Q: Which surface does this nanobody cover on its target, a lysozyme from Pseudomonadota?

Target: MADFPWDQVVKDLSVFEGRFSYMYLDTVGCVTVGVGKMLPDAAAARKLPFVDRVTGSAATADDIANDFASVKKQTAGLLASKYKPFTKIDLPDTEIDKLLLAEAEDFDGQVRRNFSGYDDYPVDARRVILDMAFNLGMGGLLKFKKFKAAAEAHDWATAAAECKRGGIQQSRNDWAKNLLLEVAQAG

Starting nanobody: EVQLQASGGGFVQPGGSLRLSCAASGYPFSIPIMGWFRQAPGKEREFVSAIYLRREGYTYYADSVKGRFTISRDNSKNTVYLQMNSLRAEDTATYYCAPMPPYFQEGDLEELDYWGQGTQVTVSS

Co-folded model of the target and the binder:
């Protein structure tokens, strides 16, 4: 069996969750960076290896605190791109990937503990389940009881019919549904 | 078909309180972020409050309502509430709830599943 396609998972999540090297406000007004990495306070931000956007030099603790504060005081609900001018530092792509992969791997472990037979699922079904876990959290994913039962039964046509999420882009829902339908047809 | 239903509006005197509810009907599904919006006659729709349903303790309030309104959730009922205290005449509006993407980019609001029917809040002296 081929290795699990973690590079593709990172790429997919970057597209669906958004990917930003600068700090911005999410739709709840939380300071966020990378691929949906929420920063509850300046101390959380200071743990990340930001660099000066112009020089590439390591950002100081003061640089990080200043960008955090500058973003935090803005109005939520703007396009994510509108926050960039309030910032001077970036999180390097390699660090964004590292954080995203660690979080995705943590969700993979959580899914494995809750979905019977997970390691025997088709790779593309696991990609969809991971996307759902990342987006909804495990608590949200586990509310999809018909989806879970279908997945555990390898009934990927039913899983495709039961995977729709509220409040996300139609393209993301279509992606998940269509991928599971492809899995169903291959079997 | 899926709807988010805002309810609990009404007529109240200035300084009064109301509690709005937002619940899924027809098809239960998990919603990671919920937002409250309002629109007064002749005005643009205004973002009021949001709550991150995936994790506790993360809420947002527009400056115009901060300190007076409280957003909360009841996970057992898949319901979000907006407790509105110290109501003022300028709070008069139709209030809507909607699921939210994690960030906004151009076109995202056109992709939201619905806005639903709102609930009218009227604050009158």
């Amino acid at each position: 069996m081929a290795d699990f396609p973690w590079d593709q998972v990172v790429k997919d999540l970057s597209v669906f969750e958004g990917r930003f090297s600068y700090m911005y406000l999410d739709t709840v007004g939380c300071v966020t960076v990378g691929v949906g990495k929420m920063l509850p306070d300046a101390a959380a931000a200071r743990k990340l290896p930001f660099v000066d956007r112009v020089t590439g030099s390591a950002a100081t603790a003061d640089d990080i605190a200043n960008d955090f504060a500058s973003v935090k005081k803005q109005t939520a609900g703007l396009l994510a791109s509108k926050y960039k001018p309030f910032t001077k530092i970036d999180l390097p792509d390699t660090e964004i990937d590292k954080l995203l992969l660690a979080e995705a791997e943590d969700f993979d472990g959580q899914v494995r503990r809750n979905f019977s037979g997970y390691d025997d699922y088709p790779v593309d079904a696991r990609r969809v389940i991971l996307d759902m876990a990342f987006n909804l959290g495990m608590g949200g994913l586990l509310k999809f009881k018909k989806f879970k039962a279908a997945a555990e039964a390898h009934d990927w046509a039913t899983a495709a019919a039961e995977c729709k999420r509220g409040g996300i882009q139609q393209s993301r829902n279509d992606w998940a549904k269509n991928l599971l339908l492809e899995v169903a047809q291959a079997g | 078909e899926v709807q988010l239903q805002a309810s609990g509006g009404g007529f109240v005197q200035p300084g009064g309180s109301l509690r709005l509810s937002c619940a899924a009907s027809g098809y239960p599904f998990s919603i990671p972020i919920m937002g409250w919006f309002r629109q007064a006659p002749g005005k643009e729709r205004e973002f009021v409050s949001a709550i991150y349903l995936r994790r506790e303790g993360y809420t947002y309030y527009a400056d115009s309502v901060k300190g007076r309104f409280t957003i909360s959730r009841d996970n057992s009922k898949n319901t979000v509430y907006l407790q509105m205290n110290s109501l003022r005449a300028e709070d008069t509006a139709t209030y809507y709830c909607a699921p939210m993407p994690p960030y906004f980019q151009e076109g995202d609001l056109e992709e939201l599943d619905y806005w639903g029917q709102g609930t009218q809040v009227t604050v009158s002296s």

A: It spans the target's loop around Thr27 and Val28, the stretch from Ala76 to Ala80, and patches near Leu136 and Gly167. Both chains are numbered sequentially, without an antibody scheme. All structures here are predictions, and every verdict on binding is inferred from them rather than measured.

Q: The first round makes P102R+Q105Y in the binder's CDR3. What happens?

A: The variant is far less likely to bind, by the model. Pro102 had a backbone hydrogen bond with target Thr27, while Gln105 only grazed target Leu79. No reliable pose emerges, and the two substitutions cannot be judged separately here.

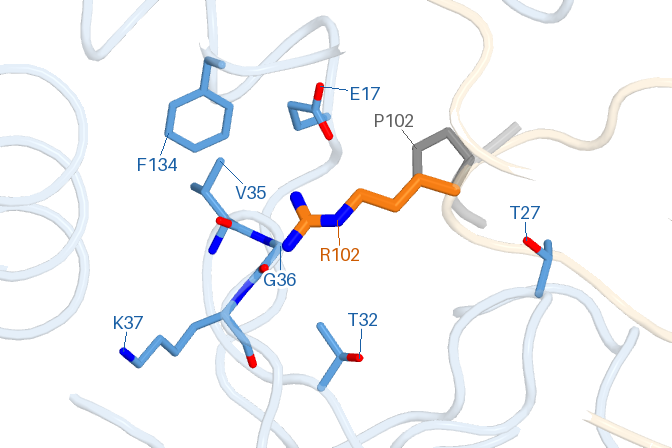
P102R is overlaid on the earlier pose near target Glu17 and Thr27, with the old side chain gray, the new one orange and target residues blue. Throughout, dashed lines are the polar contacts of just the one model drawn; some don't hold up in repeat predictions, and the text doesn't count them.

Q: What about S30G in CDR1 with F104Y in CDR3?

A: The model finds this more likely to bind, so S30G+F104Y becomes the parent sequence. Ser30 rested against target Gly140 and Phe144, whereas Gly30 makes a backbone hydrogen bond with target Gly166, perhaps helped by glycine's flexibility. Tyr104 keeps the phenylalanine's packing on target Thr27, Gly77 and Leu79 and its backbone bond to Ala80. Neither substitution can take sole credit.

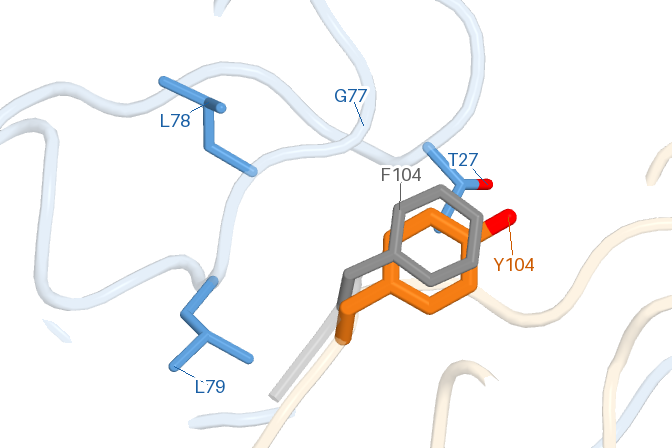
F104Y is shown with target Thr27, Gly77, Leu78 and Leu79.

Q: And F29D+P32K, both in CDR1?

A: Binding becomes far less likely, by the model. Phe29 hardly reached target Phe144, but Pro32 sat against target Asn135 and Ile168. Two new charges may unsettle this loop, though there is no dependable pose to show how.

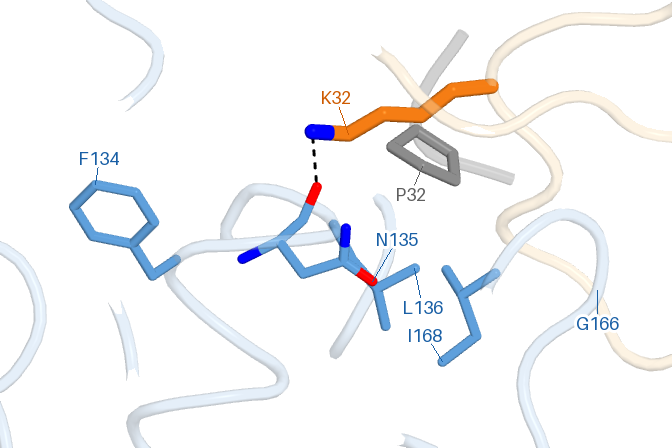
P32K is shown near target Asn135, Leu136 and Ile168.

Q: How does Q105Y fare alone?

A: It is predicted to be far less likely to bind than the parent sequence. The complex is too uncertain to interpret, and Gln105's faint contact with target Leu79 does not explain so large a drop.

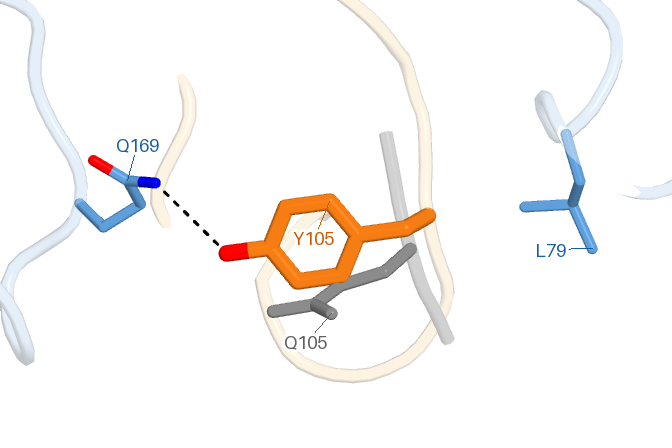
Q105Y is shown with target Leu79 and Gln169.

Q: What does P102R+Q105Y do in the current parent sequence?

A: By the model, it is less likely to bind. Arg102 turns the proline's packing on target Glu17 into a salt bridge and hydrogen-bonds to the backbones of target Thr27 and Gly36. Tyr105 lies against target Phe20. However, binder Arg54 loses its own salt bridge to Glu17, so the arginines may be competing for one partner.

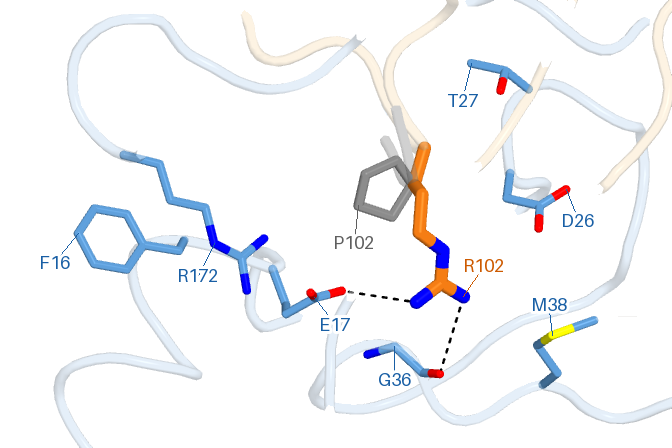
P102R is shown with target Glu17, Thr27 and Gly36.

Q: Suppose the pair is P32K+P102R?

A: The model again calls the variant less likely to bind. Lys32 leaves target Ile168, bonding to the backbone of Asn135 and touching Leu136, while Arg102 pairs with target Asp26. The binder shifts, losing Gly30's bond to target Gly166 and the packing of Phe47 and Ala50 on target Val28. The new polar contacts apparently do not repay that.

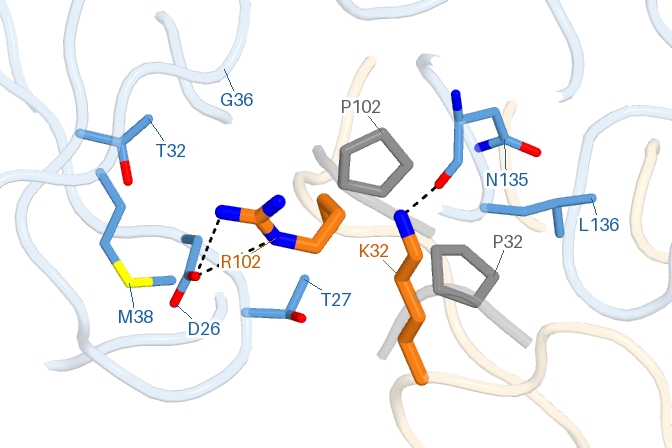
P32K and P102R are shown with target Asp26, Thr27, Asn135 and Leu136.

Q: And F29D+P102R?

A: This combination is far less likely to bind, according to the model. It replaces Phe29, at the fringe of target Phe144, and Pro102, against target Glu17, and yields no trustworthy pose. Every variant with Arg102 has fallen behind, though always with a second substitution.

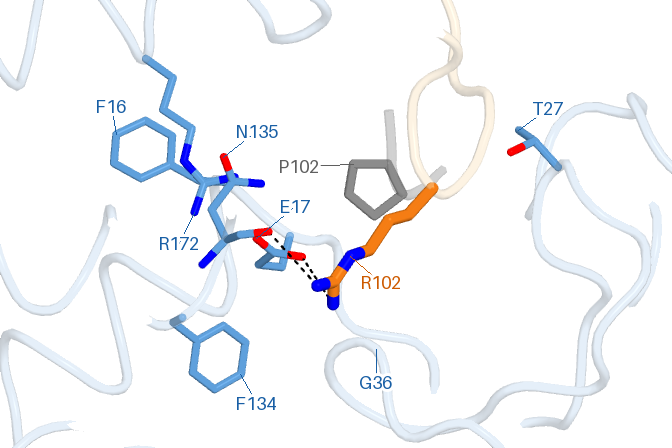
P102R is shown near target Glu17, Thr27 and Gly36.

Q: What comes of M100Q+P101S in CDR3?

A: The modelled chance of binding falls sharply. Met100 covered target Thr27 and Val28, and Pro101 both touched Thr27 and bonded to it through its backbone. The variant has no clear placement. Plausibly, these polar replacements give up nonpolar packing and loop stiffness together.

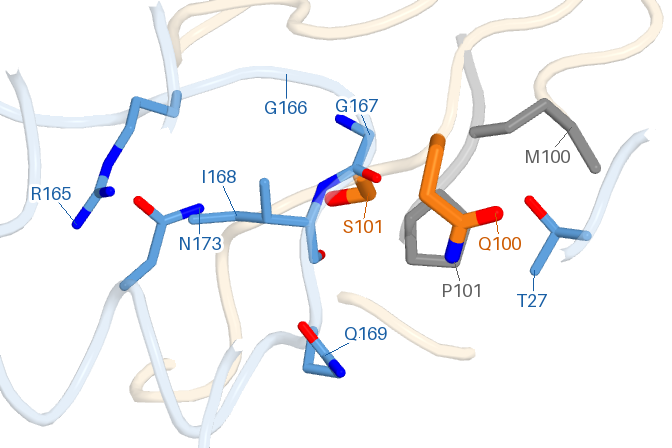
M100Q+P101S is overlaid on the earlier pose near target Thr27, Gly167 and Ile168.

Q: How about F29Y+Y104P?

A: The result is less likely to bind, by the model. Tyr29 leans more fully on target Phe144. Pro104 still meets target Thr27 and Gly77, but trades Leu79 for Leu78 and loses the backbone bond to Ala80, as expected of a residue with no amide hydrogen. Binder Arg54 and Arg55 also lose salt bridges, so the cause may be shared.

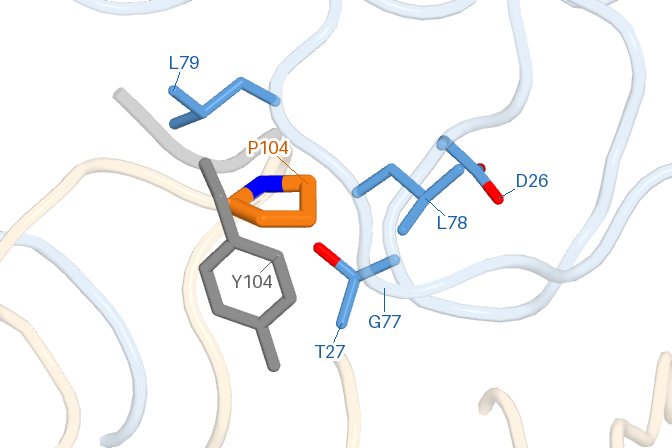
Y104P is shown with target Thr27, Gly77, Leu78 and Leu79.

Q: What does Y27W do in CDR1?

A: It leaves the binder less likely to bind in the prediction. Tyr27 only brushed target Lys164, while the larger tryptophan lies against target Arg165 and Gly166. Meanwhile, binder Pro32 loses target Asn135, and binder Tyr52 loses target Asp26 and Cys30. Extra bulk at this edge may disturb the fit elsewhere.

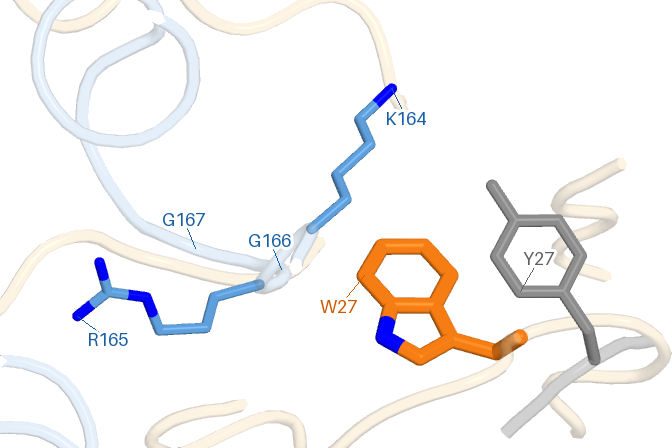
Y27W is shown with target Lys164, Arg165 and Gly166.

Q: And L53I in CDR2?

A: It is about as likely to bind, by the model, and is not carried forward. Leucine skimmed target Leu136, whereas isoleucine settles against Leu136 and Gly140. Binder Tyr58 picks up target Cys30 as Tyr52 and Tyr60 release it, so the changes seem to balance.

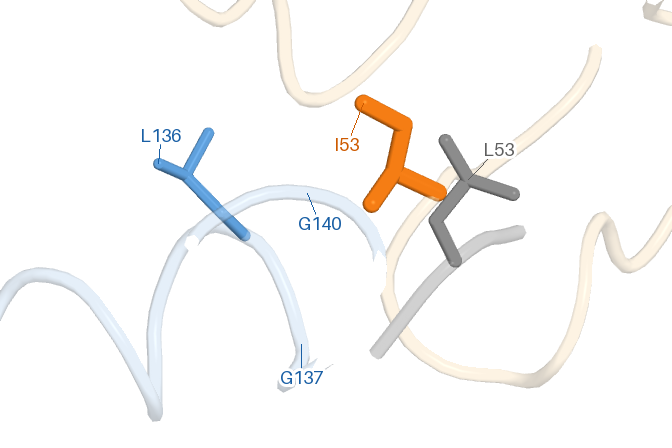
L53I is shown with target Leu136, Gly137 and Gly140.

Q: What happens with F29D+Y52D, in CDR1 and CDR2?

A: This pair is more likely to bind, by the model, and joins the parent sequence. Asp29 contacts target Lys143, a suitable neighbor for an acid, although no salt bridge appears. Asp52 keeps only target Val28, giving up the tyrosine's contacts with Asp26, Cys30 and Met38. The binder repositions, bringing Ile33 onto target Thr27 and framework Phe47 from target Val28 onto Ala76 and Gly77. The smaller residue at 52 may permit this, but neither substitution is isolated. F29D's poor showing in earlier rounds evidently depended on context.

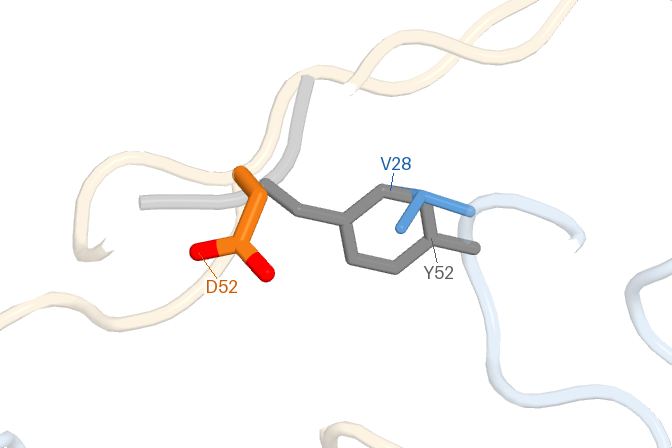
Y52D is shown beside target Val28, with the old binder laid onto the new pose.

Q: What about P102Y?

A: The model rates it far less likely to bind. Pro102 held target Thr27 through backbone hydrogen bonds, and with tyrosine no convincing pose forms. Since arginine also fared poorly here, proline's compact, rigid ring may be what shapes the loop for this surface.

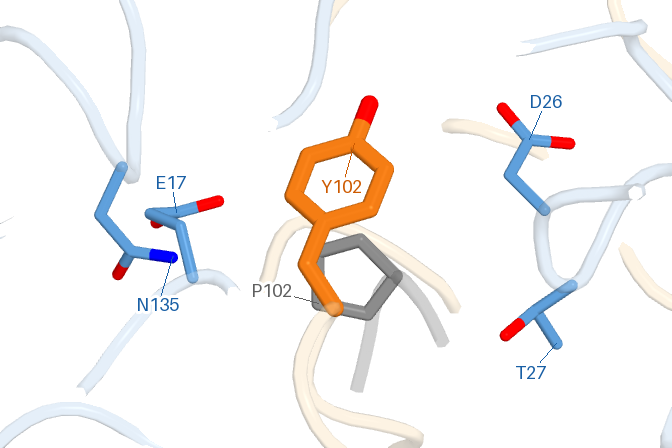
P102Y is overlaid on the earlier pose near target Glu17, Asp26 and Thr27.

Q: And at the neighboring position, Y103T?

A: Binding is far more likely, by the model, and Thr103 enters the parent sequence. Tyr103 bonded to the backbone of target Phe16, Glu17 and Gly18 and lay against Phe20. Threonine keeps Phe20 and both touches and hydrogen-bonds to target Tyr24. Binder Gln105 now bonds to the backbone of target Phe16, suggesting that the shorter side chain makes room for it.

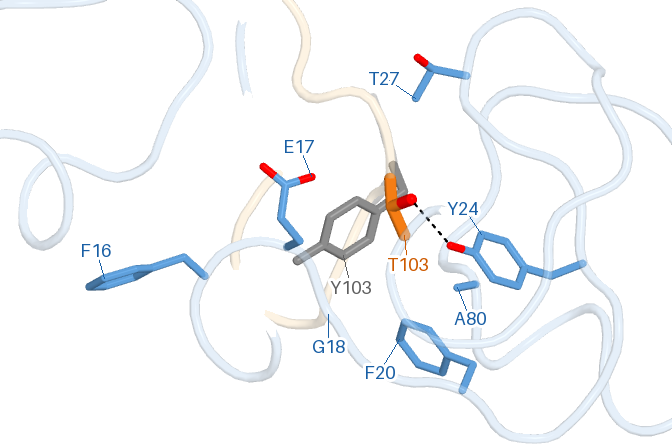
Y103T is shown with target Phe16, Glu17, Gly18, Phe20 and Tyr24.

Q: What follows from E106D+Y114F in CDR3?

A: The predicted likelihood of binding is essentially unchanged, and the parent sequence stays. Asp106 preserves the glutamate's hydrogen bond to target Ser81, so either acid seems to serve. Tyr114 was only marginally in touch with target Ile168, and Phe114 has no lasting contact.

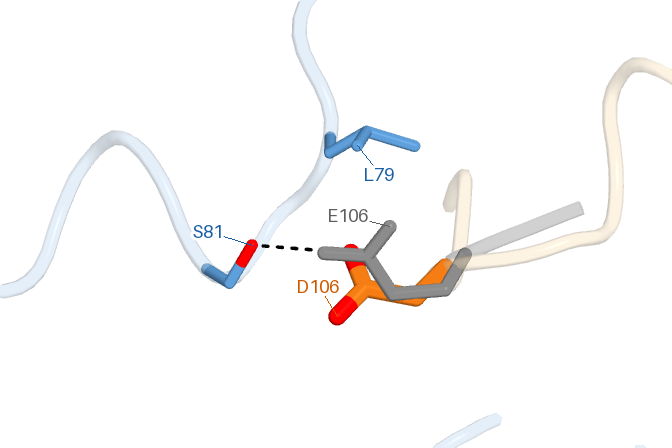
E106D is shown with target Leu79 and Ser81.

Q: And I33Q in CDR1?

A: By the model, that variant is less likely to bind. Ile33 rested on target Val28, whereas glutamine hydrogen-bonds to target Thr27. Binder Arg54 also gains a bond to the backbone of target Asn135, yet nonpolar contact with the valine appears to be worth more.

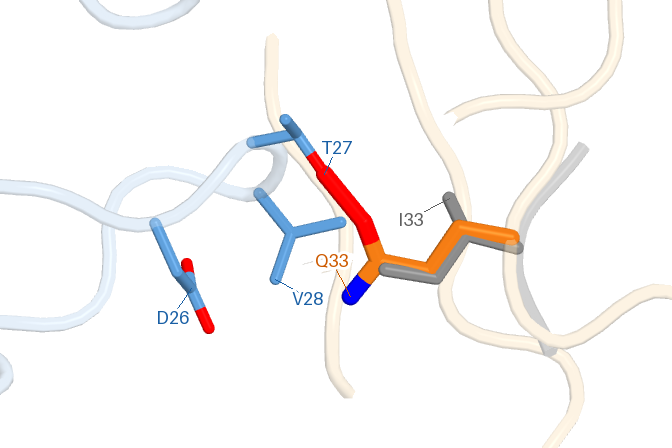
I33Q is shown with target Asp26, Thr27 and Val28.

Q: Which design comes out best overall?

A: It carries F29D+S30G+Y52D+Y103T+F104Y. It is far more likely to bind than the starting nanobody, by the model, and its interface is predicted with confidence.

Final nanobody: EVQLQASGGGFVQPGGSLRLSCAASGYPDGIPIMGWFRQAPGKEREFVSAIDLRREGYTYYADSVKGRFTISRDNSKNTVYLQMNSLRAEDTATYYCAPMPPTYQEGDLEELDYWGQGTQVTVSS

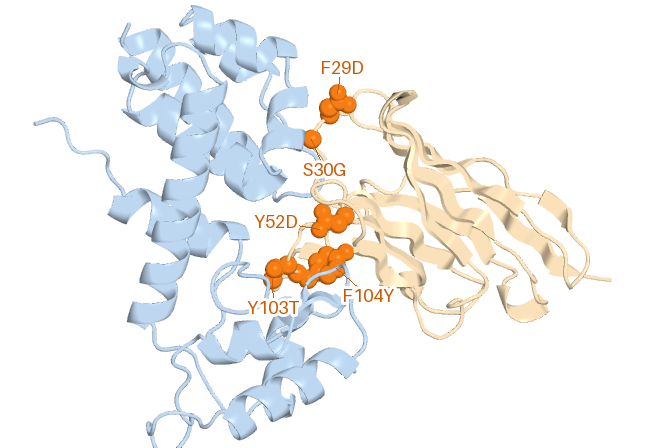
The final complex is shown with the target pale blue, the binder pale orange and side chains that differ from the start as orange spheres.

Q: What does this target want from a binder?

A: The predictions favor a well-shaped CDR3 around target Thr27, with nonpolar Met100 and backbone bonds from Pro101 and Pro102. Binder position 103 does best with small, polar threonine against target Phe20 and Tyr24. Position 104 suits an aromatic residue that covers target Gly77 to Leu79 and can bond to the backbone of Ala80. Gln105 reaches the backbone of target Val15 and Phe16, and either acid at 106 serves target Ser81.

Outside CDR3, the predictions favor nonpolar Ile33 on target Val28 and Pro32 by target Leu136, with framework Phe47 and Tyr60 at target Ala76. Gly30 and the aspartates at 29 and 52 are supported only in combination.

They argue against arginine or tyrosine at binder position 102, glutamine at 33, tryptophan at 27 and, as tested before Thr103, tyrosine at 105. Variants with Lys32, Pro104 or polar replacements at 100 and 101 also fall behind. Throughout, an added contact counts for little when it displaces existing ones.